Ranking antibody variants against an Ogr/Delta-type zinc finger protein

Our target is a zinc finger Ogr/Delta-type domain-containing protein from Chroococcidiopsis.

Here is its sequence: MKQLFSSMTCCPYCGSPITLASAENIYGRKGFGRVWICTKYPDCDAYVGAHQNGSPKGSLANRQLREWRQAAHAAFDPVWQSGKMTRNAAYKWLSQQLGISKSQTHIAMFDLDRCRAVVELMQSYEKNEL

Here is the starting antibody Fv, numbered sequentially along each chain: VH: QVQLQESGPGLVKPSETLSLTCTVSGFSISKSSWHWVRQAPGKGLEWLGVIYGEGEADYNTPFTSRLTISVDTSKNQFSLKLSSVTAADTAVYYCARYGVFGFDHWGQGTLVTVSS VL: EIVLTQSPDFQSVTPKEKVTITCRASQSVYSLLHWYQQKPDQSPKLLIKHASKLASGIPSRFSGSGSGTDFTLTINSLEAEDAATYYCQQTYDDPDTFGQGTKLEIK

Here is the predicted structure of the unmutated complex.
Amino acid sequence: MKQLFSSMTCCPYCGSPITLASAENIYGRKGFGRVWICTKYPDCDAYVGAHQNGSPKGSLANRQLREWRQAAHAAFDPVWQSGKMTRNAAYKWLSQQLGISKSQTHIAMFDLDRCRAVVELMQSYEKNEL
Amino acid sequence: QVQLQESGPGLVKPSETLSLTCTVSGFSISKSSWHWVRQAPGKGLEWLGVIYGEGEADYNTPFTSRLTISVDTSKNQFSLKLSSVTAADTAVYYCARYGVFGFDHWGQGTLVTVSS
Amino acid sequence: EIVLTQSPDFQSVTPKEKVTITCRASQSVYSLLHWYQQKPDQSPKLLIKHASKLASGIPSRFSGSGSGTDFTLTINSLEAEDAATYYCQQTYDDPDTFGQGTKLEIK
């Protein structure tokens, strides 16, 4: 909370303030909850979803990073969604592959390089190993 | 080809610190997770802990107060320090890599004897 | 922590016979259970990964089965070189743990 709060006071892309707002500012309709969003949106397109209590689900991300995070989720989530292991066990496994501690292995916090690493890993993994 | 090799003193006095280094070749230590496992003479395998390339470590509960695992990515090495050793710490110490599943590469092991 | 109990602790076996070794987990580890072979004065060698997958270079006479809490390692036609101690390991939850080992000797 403290570290995320101190790193979340400014947009990492343009330096503008960030704020908690309804996701309808992005999607044009209600029902998508809230987001932490750059106050220069849409000129600076960085945002991240918020939990019901208002805490951020991850770090602010522009469109490119959001698309890569979606690709990483699409590649990885079937590992635990298949029921072969729990979500916690799947993330332990992912942390071991990437060389990142379990506490730091959260796709919503990943930068572009880590998201690419997830996609590459899962392509390699699909061939023979699961 | 991935290879791991343990190095360090084979004899350590009681109450002193056991210090070992694992040198990794053929694979970047910044990926995967890196483990220490030991085996007392005639006994089974005991997992000591893990380090990730970013420098974070997790330890088996009995060792949390005495064990430090560290990584030096520039040398492609990770290390173990076990403080306040006793005769019960006499064992063969192995370093290992977690592969896709399981520890797929192990060092050859090094015997460390704790003796006055 | 998850306790793995192997059975038997020791077995004297005749070449060409089928050998089975079991590993029981104190709670479900799904399929995150692996088997290792260790010969005297050698490092452990990964034998079976993810409950049932042969590791690279392992002869097809070895197989693994099971999921959840009950797992079996099978050697379908024992060779003299298979005399070794066998360990199961779970990587489902921290800490990673090993079974106590099963020593196979040749009659």
């Amino acid at each position: 909370m403290k570290q995320l709060f101190s790193s979340m006071t400014c947009c990492p892309y343009c330096g503008s303030p960030i704020t908690l707002a309804s996701a309808e500012n992005i999607y044009g309709r209600k029902g998508f909850g809230r987001v932490w969003i750059c106050t220069k949106y849409p000129d600076c397109d960085a945002y991240v979803g918020a939990h019901q209590n208002g805490s951020p689900k991850g770090s602010l991300a522009n469109r490119q990073l959001r698309e890569w995070r979606q690709a990483a989720h699409a590649a990885f989530d079937p590992v635990w969604q298949s029921g072969k292991m729990t979500r916690n066990a799947a993330y332990k496994w992912l942390s071991q592959q990437l060389g990142i501690s379990k506490s730091q292995t959260h796709i919503a916090m990943f930068d572009l390089d880590r998201c690419r690493a997830v996609v590459e890993l899962m392509q390699s993994y699909e061939k023979n190993e699961l | 080809q991935v290879q791991l090799q343990e190095s360090g003193p084979g004899l350590v006095k009681p109450s002193e610190t056991l210090s070992l280094t694992c040198t990794v070749s053929g694979f970047s230590i910044s990926k995967s997770s890196w483990h220490w496992v030991r085996q007392a003479p005639g006994k089974g395998l005991e997992w000591l802990g893990v380090i990730y390339g970013e420098g974070e470590a997790d330890y088996n509960t009995p060792f949390t107060s005495r064990l430090t695992i560290s990584v030096d990515t520039s040398k492609n090495q990770f290390s173990l320090k076990l403080s306040s050793v006793t005769a019960a710490d006499t064992a063969v110490y192995y370093c290992a890599r977690y592969g896709v599943f399981g520890f797929d590469h192990w060092g050859q092991g090094t015997l460390v004897t704790v003796s006055s | 922590e998850i306790v793995l109990t192997q059975s038997p602790d020791f077995q004297s076996v005749t070449p060409k016979e089928k050998v089975t070794i079991t590993c029981r987990a104190s709670q479900s580890v799904y399929s995150l259970l692996h088997w290792y072979q260790q010969k005297p004065d050698q490092s452990p060698k990964l034998l079976i990964k993810h409950a049932s997958k042969l590791a690279s270079g392992i002869p097809s006479r070895f197989s693994g089965s099971g999921s959840g809490t009950d797992f079996t390692l099978t050697i379908n036609s024992l060779e003299a070189e298979d005399a070794a101690t066998y360990y199961c390991q779970q990587t489902y939850d921290d800490p990673d743990t090993f079974g106590q080992g099963t020593k196979l000797e040749i009659k």

Every structure and every verdict on binding here comes from computation, not from experiment.

We begin with two edits, VH Lys31 to Phe in CDR-H1 and VL Pro95 to Val in CDR-L3. The lysine only grazes target Leu98 and Gly99, and the proline makes no consistent contact. The pair comes out far behind in the prediction, and the variant cannot be placed reliably on the target. Such faint contacts do not explain the loss. Proline restricts the backbone, so it may be shaping its loop, but we cannot separate the two edits. The starting antibody remains our working design.

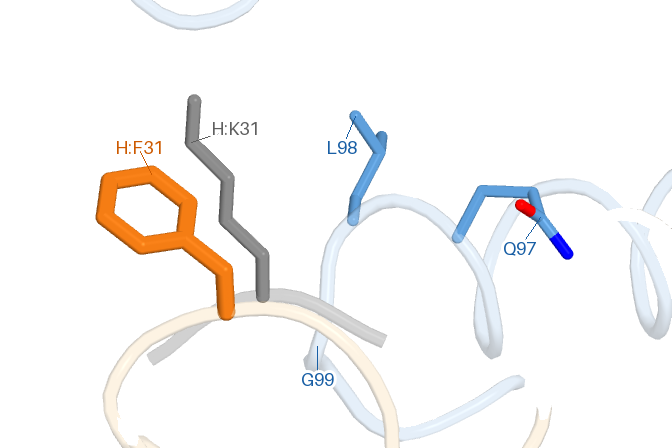
VH Lys31 to Phe is shown beside target Gln97, Leu98 and Gly99, with the old side chain in gray, the new one in orange and the target residues in blue. These views use one predicted model apiece and draw its polar contacts as dashes; only those that persist from model to model count as bonds in the text.

Round two takes VH Ser32 to Glu, VH Asp58 to Ser and VH Tyr98 to Ser, one edit in each VH binding loop. Ser32 forms a backbone-to-backbone hydrogen bond with target Gln97, Asp58 brushes target Lys102, and Tyr98 rests against target Gln96. Together the edits are predicted to be strongly deleterious, and we leave them behind. There is no trustworthy complex to inspect. A new negative charge close to the target's backbone could be awkward, though any of the three edits might be responsible.

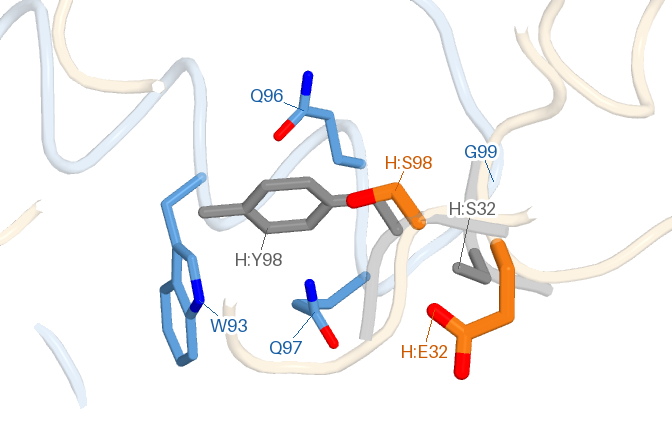
VH Ser32 to Glu and VH Tyr98 to Ser appear with target Trp93, Gln96, Gln97 and Gly99.

Next come VH Gly99 to Ala in CDR-H3 and VL Asp94 to Glu in CDR-L3. The glycine's backbone hydrogen-bonds to target Gln97, while the aspartate forms salt bridges with target Lys92 and Lys102. This variant is predicted to bind far worse, and its position on the target becomes uncertain. Each edit adds only one carbon. But glycine allows backbone angles that alanine disfavors, and a longer acid puts its charge in a different place, so either could upset a close fit.

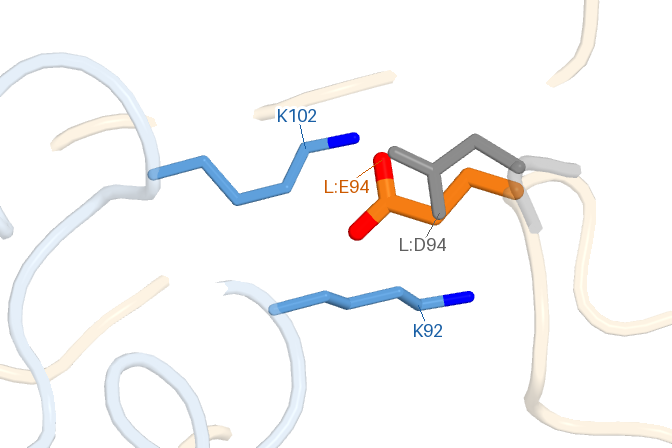
VL Asp94 to Glu is overlaid on the working design's pose, next to target Lys92 and Lys102.

In round four we have VH Phe101 to Val in CDR-H3 and VL Lys53 to Tyr in CDR-L2. The phenylalanine lies against Trp93 and Tyr125, both in helices of the target, and the lysine just reaches target Leu130. These edits are expected to hurt a great deal. No dependable binding arrangement emerges. A plausible reason is that valine is too short to cover the aromatic surface that the ring covers, although the VL edit may contribute.

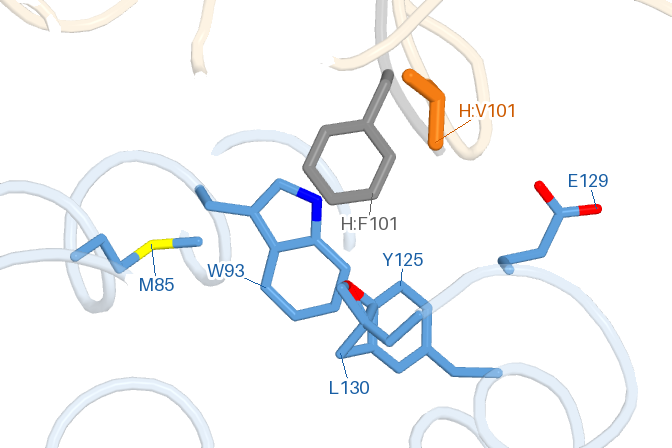
VH Phe101 to Val is overlaid on the working design's pose, among target Met85, Trp93, Tyr125 and Glu129.

Round five is a single edit in CDR-H3, VH Val100 to Leu. The valine hydrogen-bonds through its backbone to target Trp93 and leans on target Tyr125 and Glu129. Leucine comes out behind in the prediction, so the working design is unchanged. We get no reliable view of its contacts. Perhaps the longer side chain fits poorly with the surrounding loops as they stand.

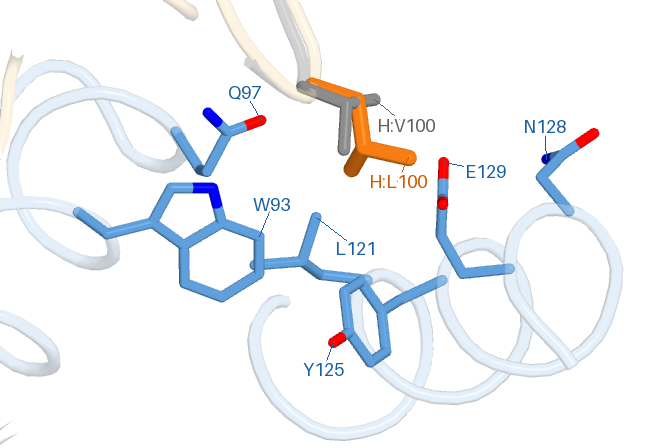
VH Val100 to Leu is drawn with target Trp93, Gln97, Leu121, Tyr125 and Glu129.

Round six combines VH Ser32 to Gly, VH Tyr98 to Pro and, again, VH Val100 to Leu. Recall that the serine bonds to the backbone of target Gln97, the tyrosine touches target Gln96, and the valine meets target Trp93, Tyr125 and Glu129. The combination is predicted to bind better, and all three edits enter the working design.

The leucine keeps the valine's contacts. The glycine only skims the target, and the proline has no lasting contact with it. Elsewhere, VL Lys53 gains a hydrogen bond to the backbone of target Asn128, VL Asp94 settles against target Lys92, and VH Ser33 now reaches the backbone of target Gln96 with its side chain instead of its own backbone. Notice that leucine alone is predicted to hurt, so its companions matter. Proline and glycine may reshape the loops to accommodate it, or may simply outweigh its cost.

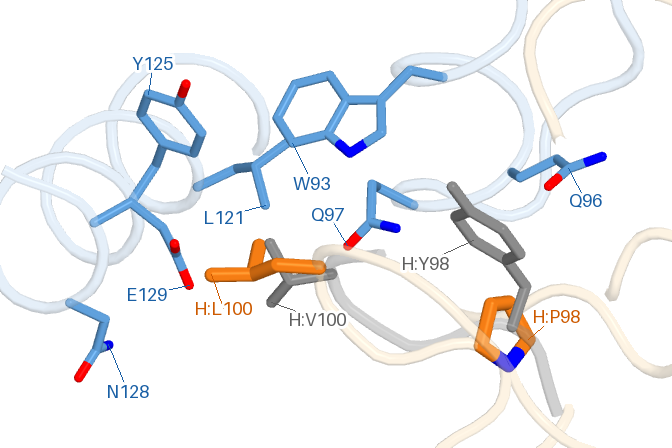
VH Val100 to Leu and VH Tyr98 to Pro are shown with target Trp93, Gln96, Tyr125, Asn128 and Glu129.

From here, round seven changes VH Ser30 to Arg and VH Lys31 to Val in CDR-H1, along with VH Glu54 to Asp in CDR-H2. The first two have little or no contact, whereas the glutamate touches target Ile100 and forms a salt bridge with target Arg114. The set is predicted to be neutral and is not carried forward. Neither the arginine nor the valine engages the target. The shorter aspartate gives up the salt bridge but hydrogen-bonds to the target's backbone at Gly99 and Ser101, which may be a roughly even trade.

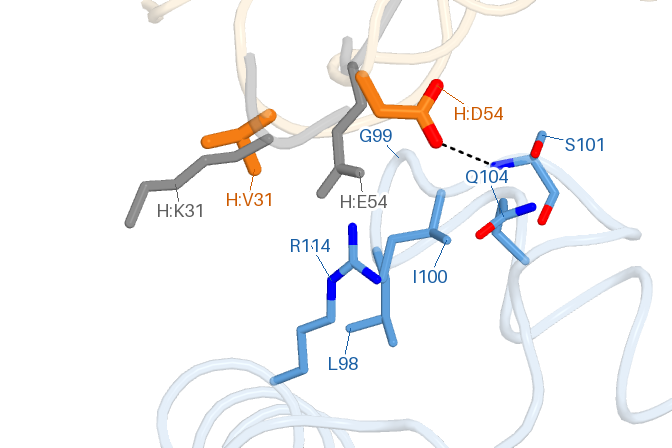
VH Glu54 to Asp and VH Lys31 to Val appear near target Gly99, Ile100, Ser101 and Arg114.

Round eight brings VH Lys31 to Leu and VH Ser33 to Tyr in CDR-H1, plus VL Leu32 to Ile in CDR-L1. The lysine is peripheral, the serine nestles against target Gln96 and bonds to its backbone, and the VL leucine contacts target Met85. The prediction puts this variant far behind, with no well-defined complex. Crowding at VH position 33 is a reasonable suspicion, since a large ring replaces a small residue pressed against a helix, but that edit is not tested alone.

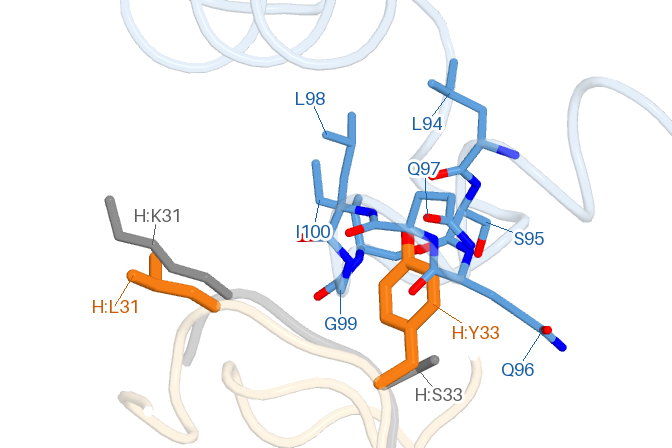
VH Ser33 to Tyr and VH Lys31 to Leu are overlaid on the working design's pose, along target Leu94 through Ile100.

Now we turn to CDR-H2, with VH Tyr52 to Asn and VH Glu56 to Arg. The tyrosine spreads across target Gln96 and the adjoining loop residues Gly99, Ile100 and Ser101. The glutamate touches and hydrogen-bonds to that same serine. The two edits are predicted to be very harmful, and the binding mode is left unresolved. Asparagine probably cannot replace the ring's broad surface, and arginine may also bring an unwelcome positive charge near target Lys102.

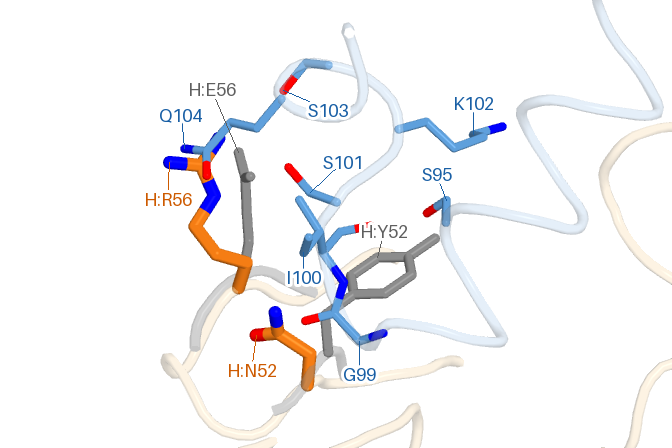
VH Tyr52 to Asn and VH Glu56 to Arg are overlaid on the working design's pose, beside target Gly99 through Gln104.

Round ten changes only VL Asp96 to Leu, in CDR-L3, where the aspartate forms a salt bridge with target Lys92. The edit is expected to hurt badly. Although no credible complex results, this time we know which edit is to blame. Leucine offers neither a charge nor a side-chain hydrogen bond, so the likely cost is depriving the target's lysine of a close partner.

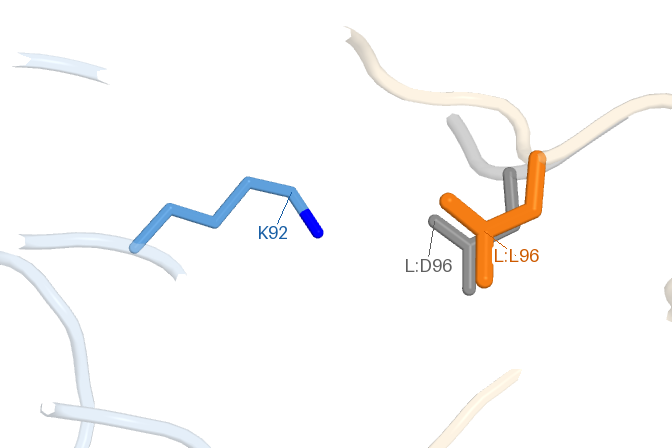
VL Asp96 to Leu is shown with target Lys92.

Round eleven pairs VH Tyr52 to Trp with VL Leu32 to Trp. The tyrosine, as we have seen, covers target Gln96 and Gly99 through Ser101, and the leucine sits against target Met85. Predicted binding is far worse, and we cannot say with confidence where the antibody sits. Tryptophan may be too bulky for one site or both.

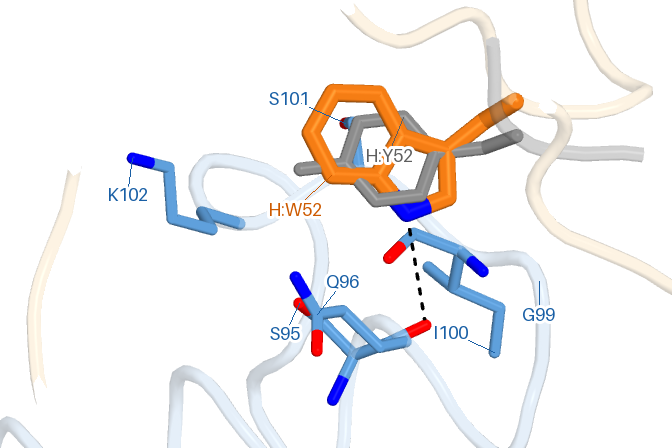
VH Tyr52 to Trp is drawn with target Gln96, Gly99, Ile100 and Ser101.

In round twelve the edits are VH Ser33 to Ala in CDR-H1 and VH Val50 to Thr in CDR-H2. The serine touches target Gln96 and bonds to its backbone, while the valine makes no regular contact. This pair is predicted to be beneficial, and both edits join the working design.

Alanine loses the serine's hydrogen bond but stays against target Gln96, which the threonine now lightly touches. Meanwhile VH His35 and VH Tyr52 gain hydrogen bonds to that glutamine, and VL Lys53 stops packing against target Glu129. The gain may therefore be indirect, with small adjustments letting the glutamine find better partners. We cannot tell which edit matters more.

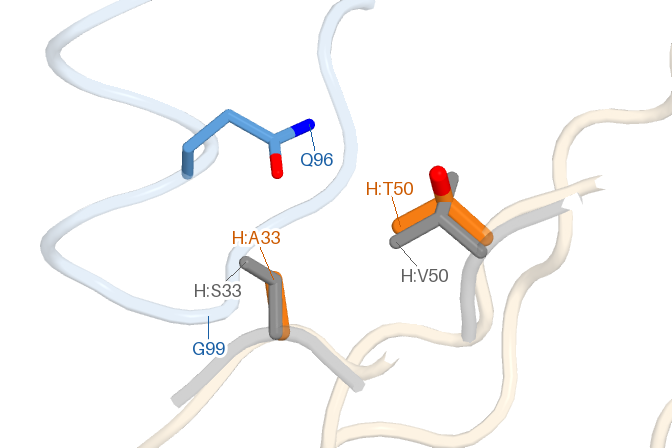
VH Ser33 to Ala and VH Val50 to Thr appear with target Gln96 and Gly99.

Round thirteen takes VH Gly32 to Lys in CDR-H1. At this point the glycine has only a glancing contact with target Gly99. Lysine comes out ahead in the prediction and goes into the working design. It hydrogen-bonds to target Gln97, and it seems likely that its long, flexible side chain reaches a partner that glycine cannot. The neighbors change too. VH Ala33 gains a backbone-to-backbone bond with target Gln96, and VH Glu56 gains a hydrogen bond to target Ser103. These gains apparently outweigh losing the salt bridge from VH Glu54 to target Arg114 and the packing of VH Leu100 against target Tyr125.

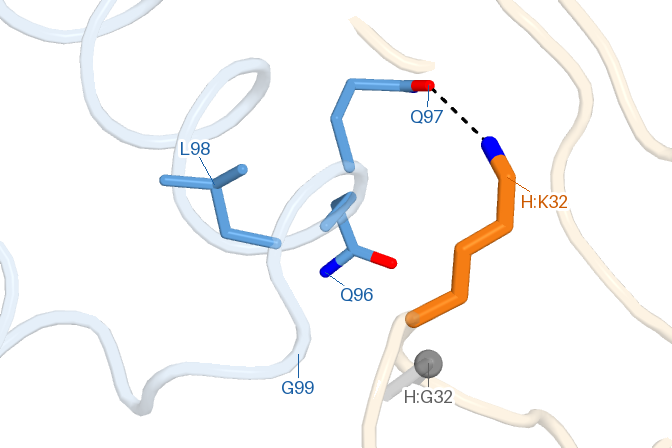
VH Gly32 to Lys is shown alongside target Gln96, Gln97, Leu98 and Gly99.

Round fourteen changes VL Tyr92 to Ile in CDR-L3, where the tyrosine rests on target Thr86 and Ala89. The edit is predicted to be harmless but no improvement, so tyrosine stays. Isoleucine holds on to target Ala89 and lets go of Thr86, while VH Leu100 regains its contact with target Tyr125. That suggests an aromatic ring is not essential here.

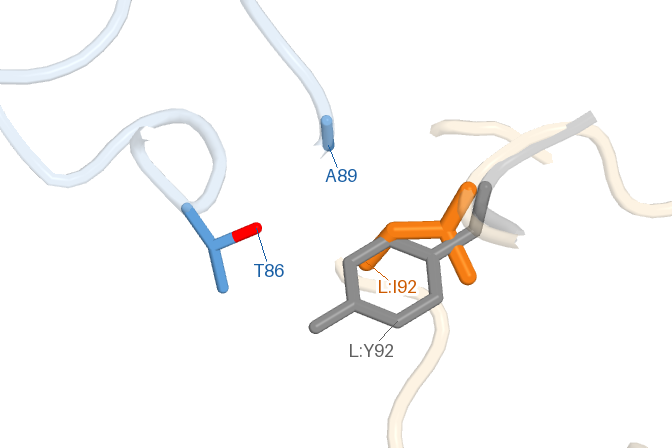
VL Tyr92 to Ile is drawn with target Thr86 and Ala89.

Round fifteen combines VH Lys31 to Tyr, VL Leu32 to Lys and VL Thr91 to Ser. The VH lysine skirts target Gln97 through Gly99, the leucine contacts target Met85, and the threonine, in CDR-L3, bonds through its backbone to target Lys92. The variant is predicted to bind worse and is set aside. Each new residue keeps its predecessor's contacts, and VL Asp94 gains packing against target Lys92, but VL Tyr30 and VL Tyr92 both lose touch with target Thr86. One reading is that a charge beside the hydrophobic methionine disturbs this patch, though the other edits could play a part.

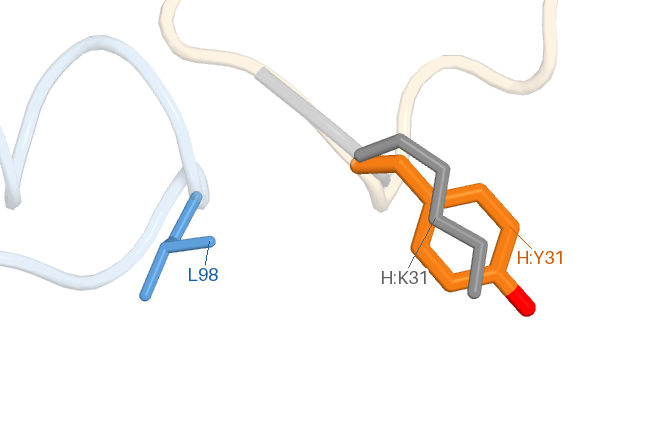
VH Lys31 to Tyr is shown near target Leu98.

Round sixteen pairs VH Glu56 to Leu with VL Asp96 to Glu. The VH glutamate hydrogen-bonds to target Ser101 and Ser103, and the VL aspartate pairs with target Lys92. The variant comes out about level in the prediction, and we keep neither edit. Leucine still lies against target Ser101 but loses the hydrogen bonds. The new VL glutamate preserves the salt bridge, presses against the lysine and adds a hydrogen bond to target Gln96. Both edits may be tolerated, or a gain may be cancelling a loss. Set beside round ten, this suggests that charge matters more than length at VL position 96.

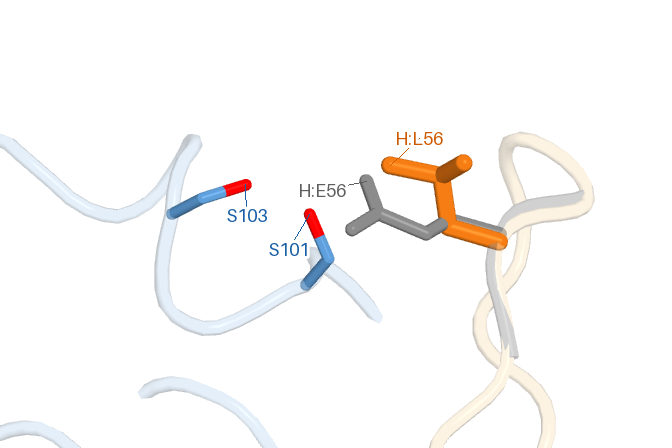
VH Glu56 to Leu appears with target Ser101 and Ser103.

The best design overall is therefore the one from round thirteen. Relative to the start, it carries VH Ser32 to Lys, Ser33 to Ala, Val50 to Thr, Tyr98 to Pro and Val100 to Leu, with VL unchanged. It is predicted to bind far better than the starting antibody, and its interface is modelled with confidence.

Here is its sequence: VH: QVQLQESGPGLVKPSETLSLTCTVSGFSISKKAWHWVRQAPGKGLEWLGTIYGEGEADYNTPFTSRLTISVDTSKNQFSLKLSSVTAADTAVYYCARPGLFGFDHWGQGTLVTVSS VL: EIVLTQSPDFQSVTPKEKVTITCRASQSVYSLLHWYQQKPDQSPKLLIKHASKLASGIPSRFSGSGSGTDFTLTINSLEAEDAATYYCQQTYDDPDTFGQGTKLEIK

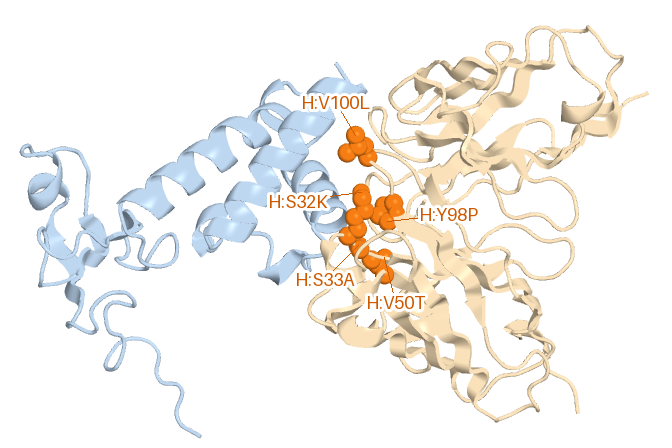
The whole final complex shows the target in pale blue and the antibody in pale orange, with side chains that differ from the start as orange spheres.

So what does this target want from a binder? Around target Gln96 and Gln97, the predictions favor a close fit rich in hydrogen bonds, supplied by VH Lys32, His35 and Tyr52 and by the backbones of VH Ala33 and Gly99. The lysine is the one improvement shown by a single edit. VH Ala33 and Thr50 are favored as a pair, and VH Leu100 only in designs that also carry Pro98.

At target Lys92 and Lys102 the predictions favor acidic partners, most clearly Asp or Glu at VL position 96, with VL Asp94 alongside. They also favor keeping hydrophobic cover: VH Phe101 on target Trp93 and Tyr125, VH Tyr52 across the target's Gly99 to Ser101 loop, and VL Tyr30 and Leu32 at target Met85. There appears to be more freedom at VL position 92 and VH positions 54 and 56.

Above all, the predictions argue against a hydrophobic replacement for the acid at VL position 96. Less certainly, because these edits come in groups, they argue against adding bulk at VH positions 33 and 99, shrinking VH Phe101, replacing VH Tyr52 or VL Pro95, and putting a large or charged side chain at VL position 32.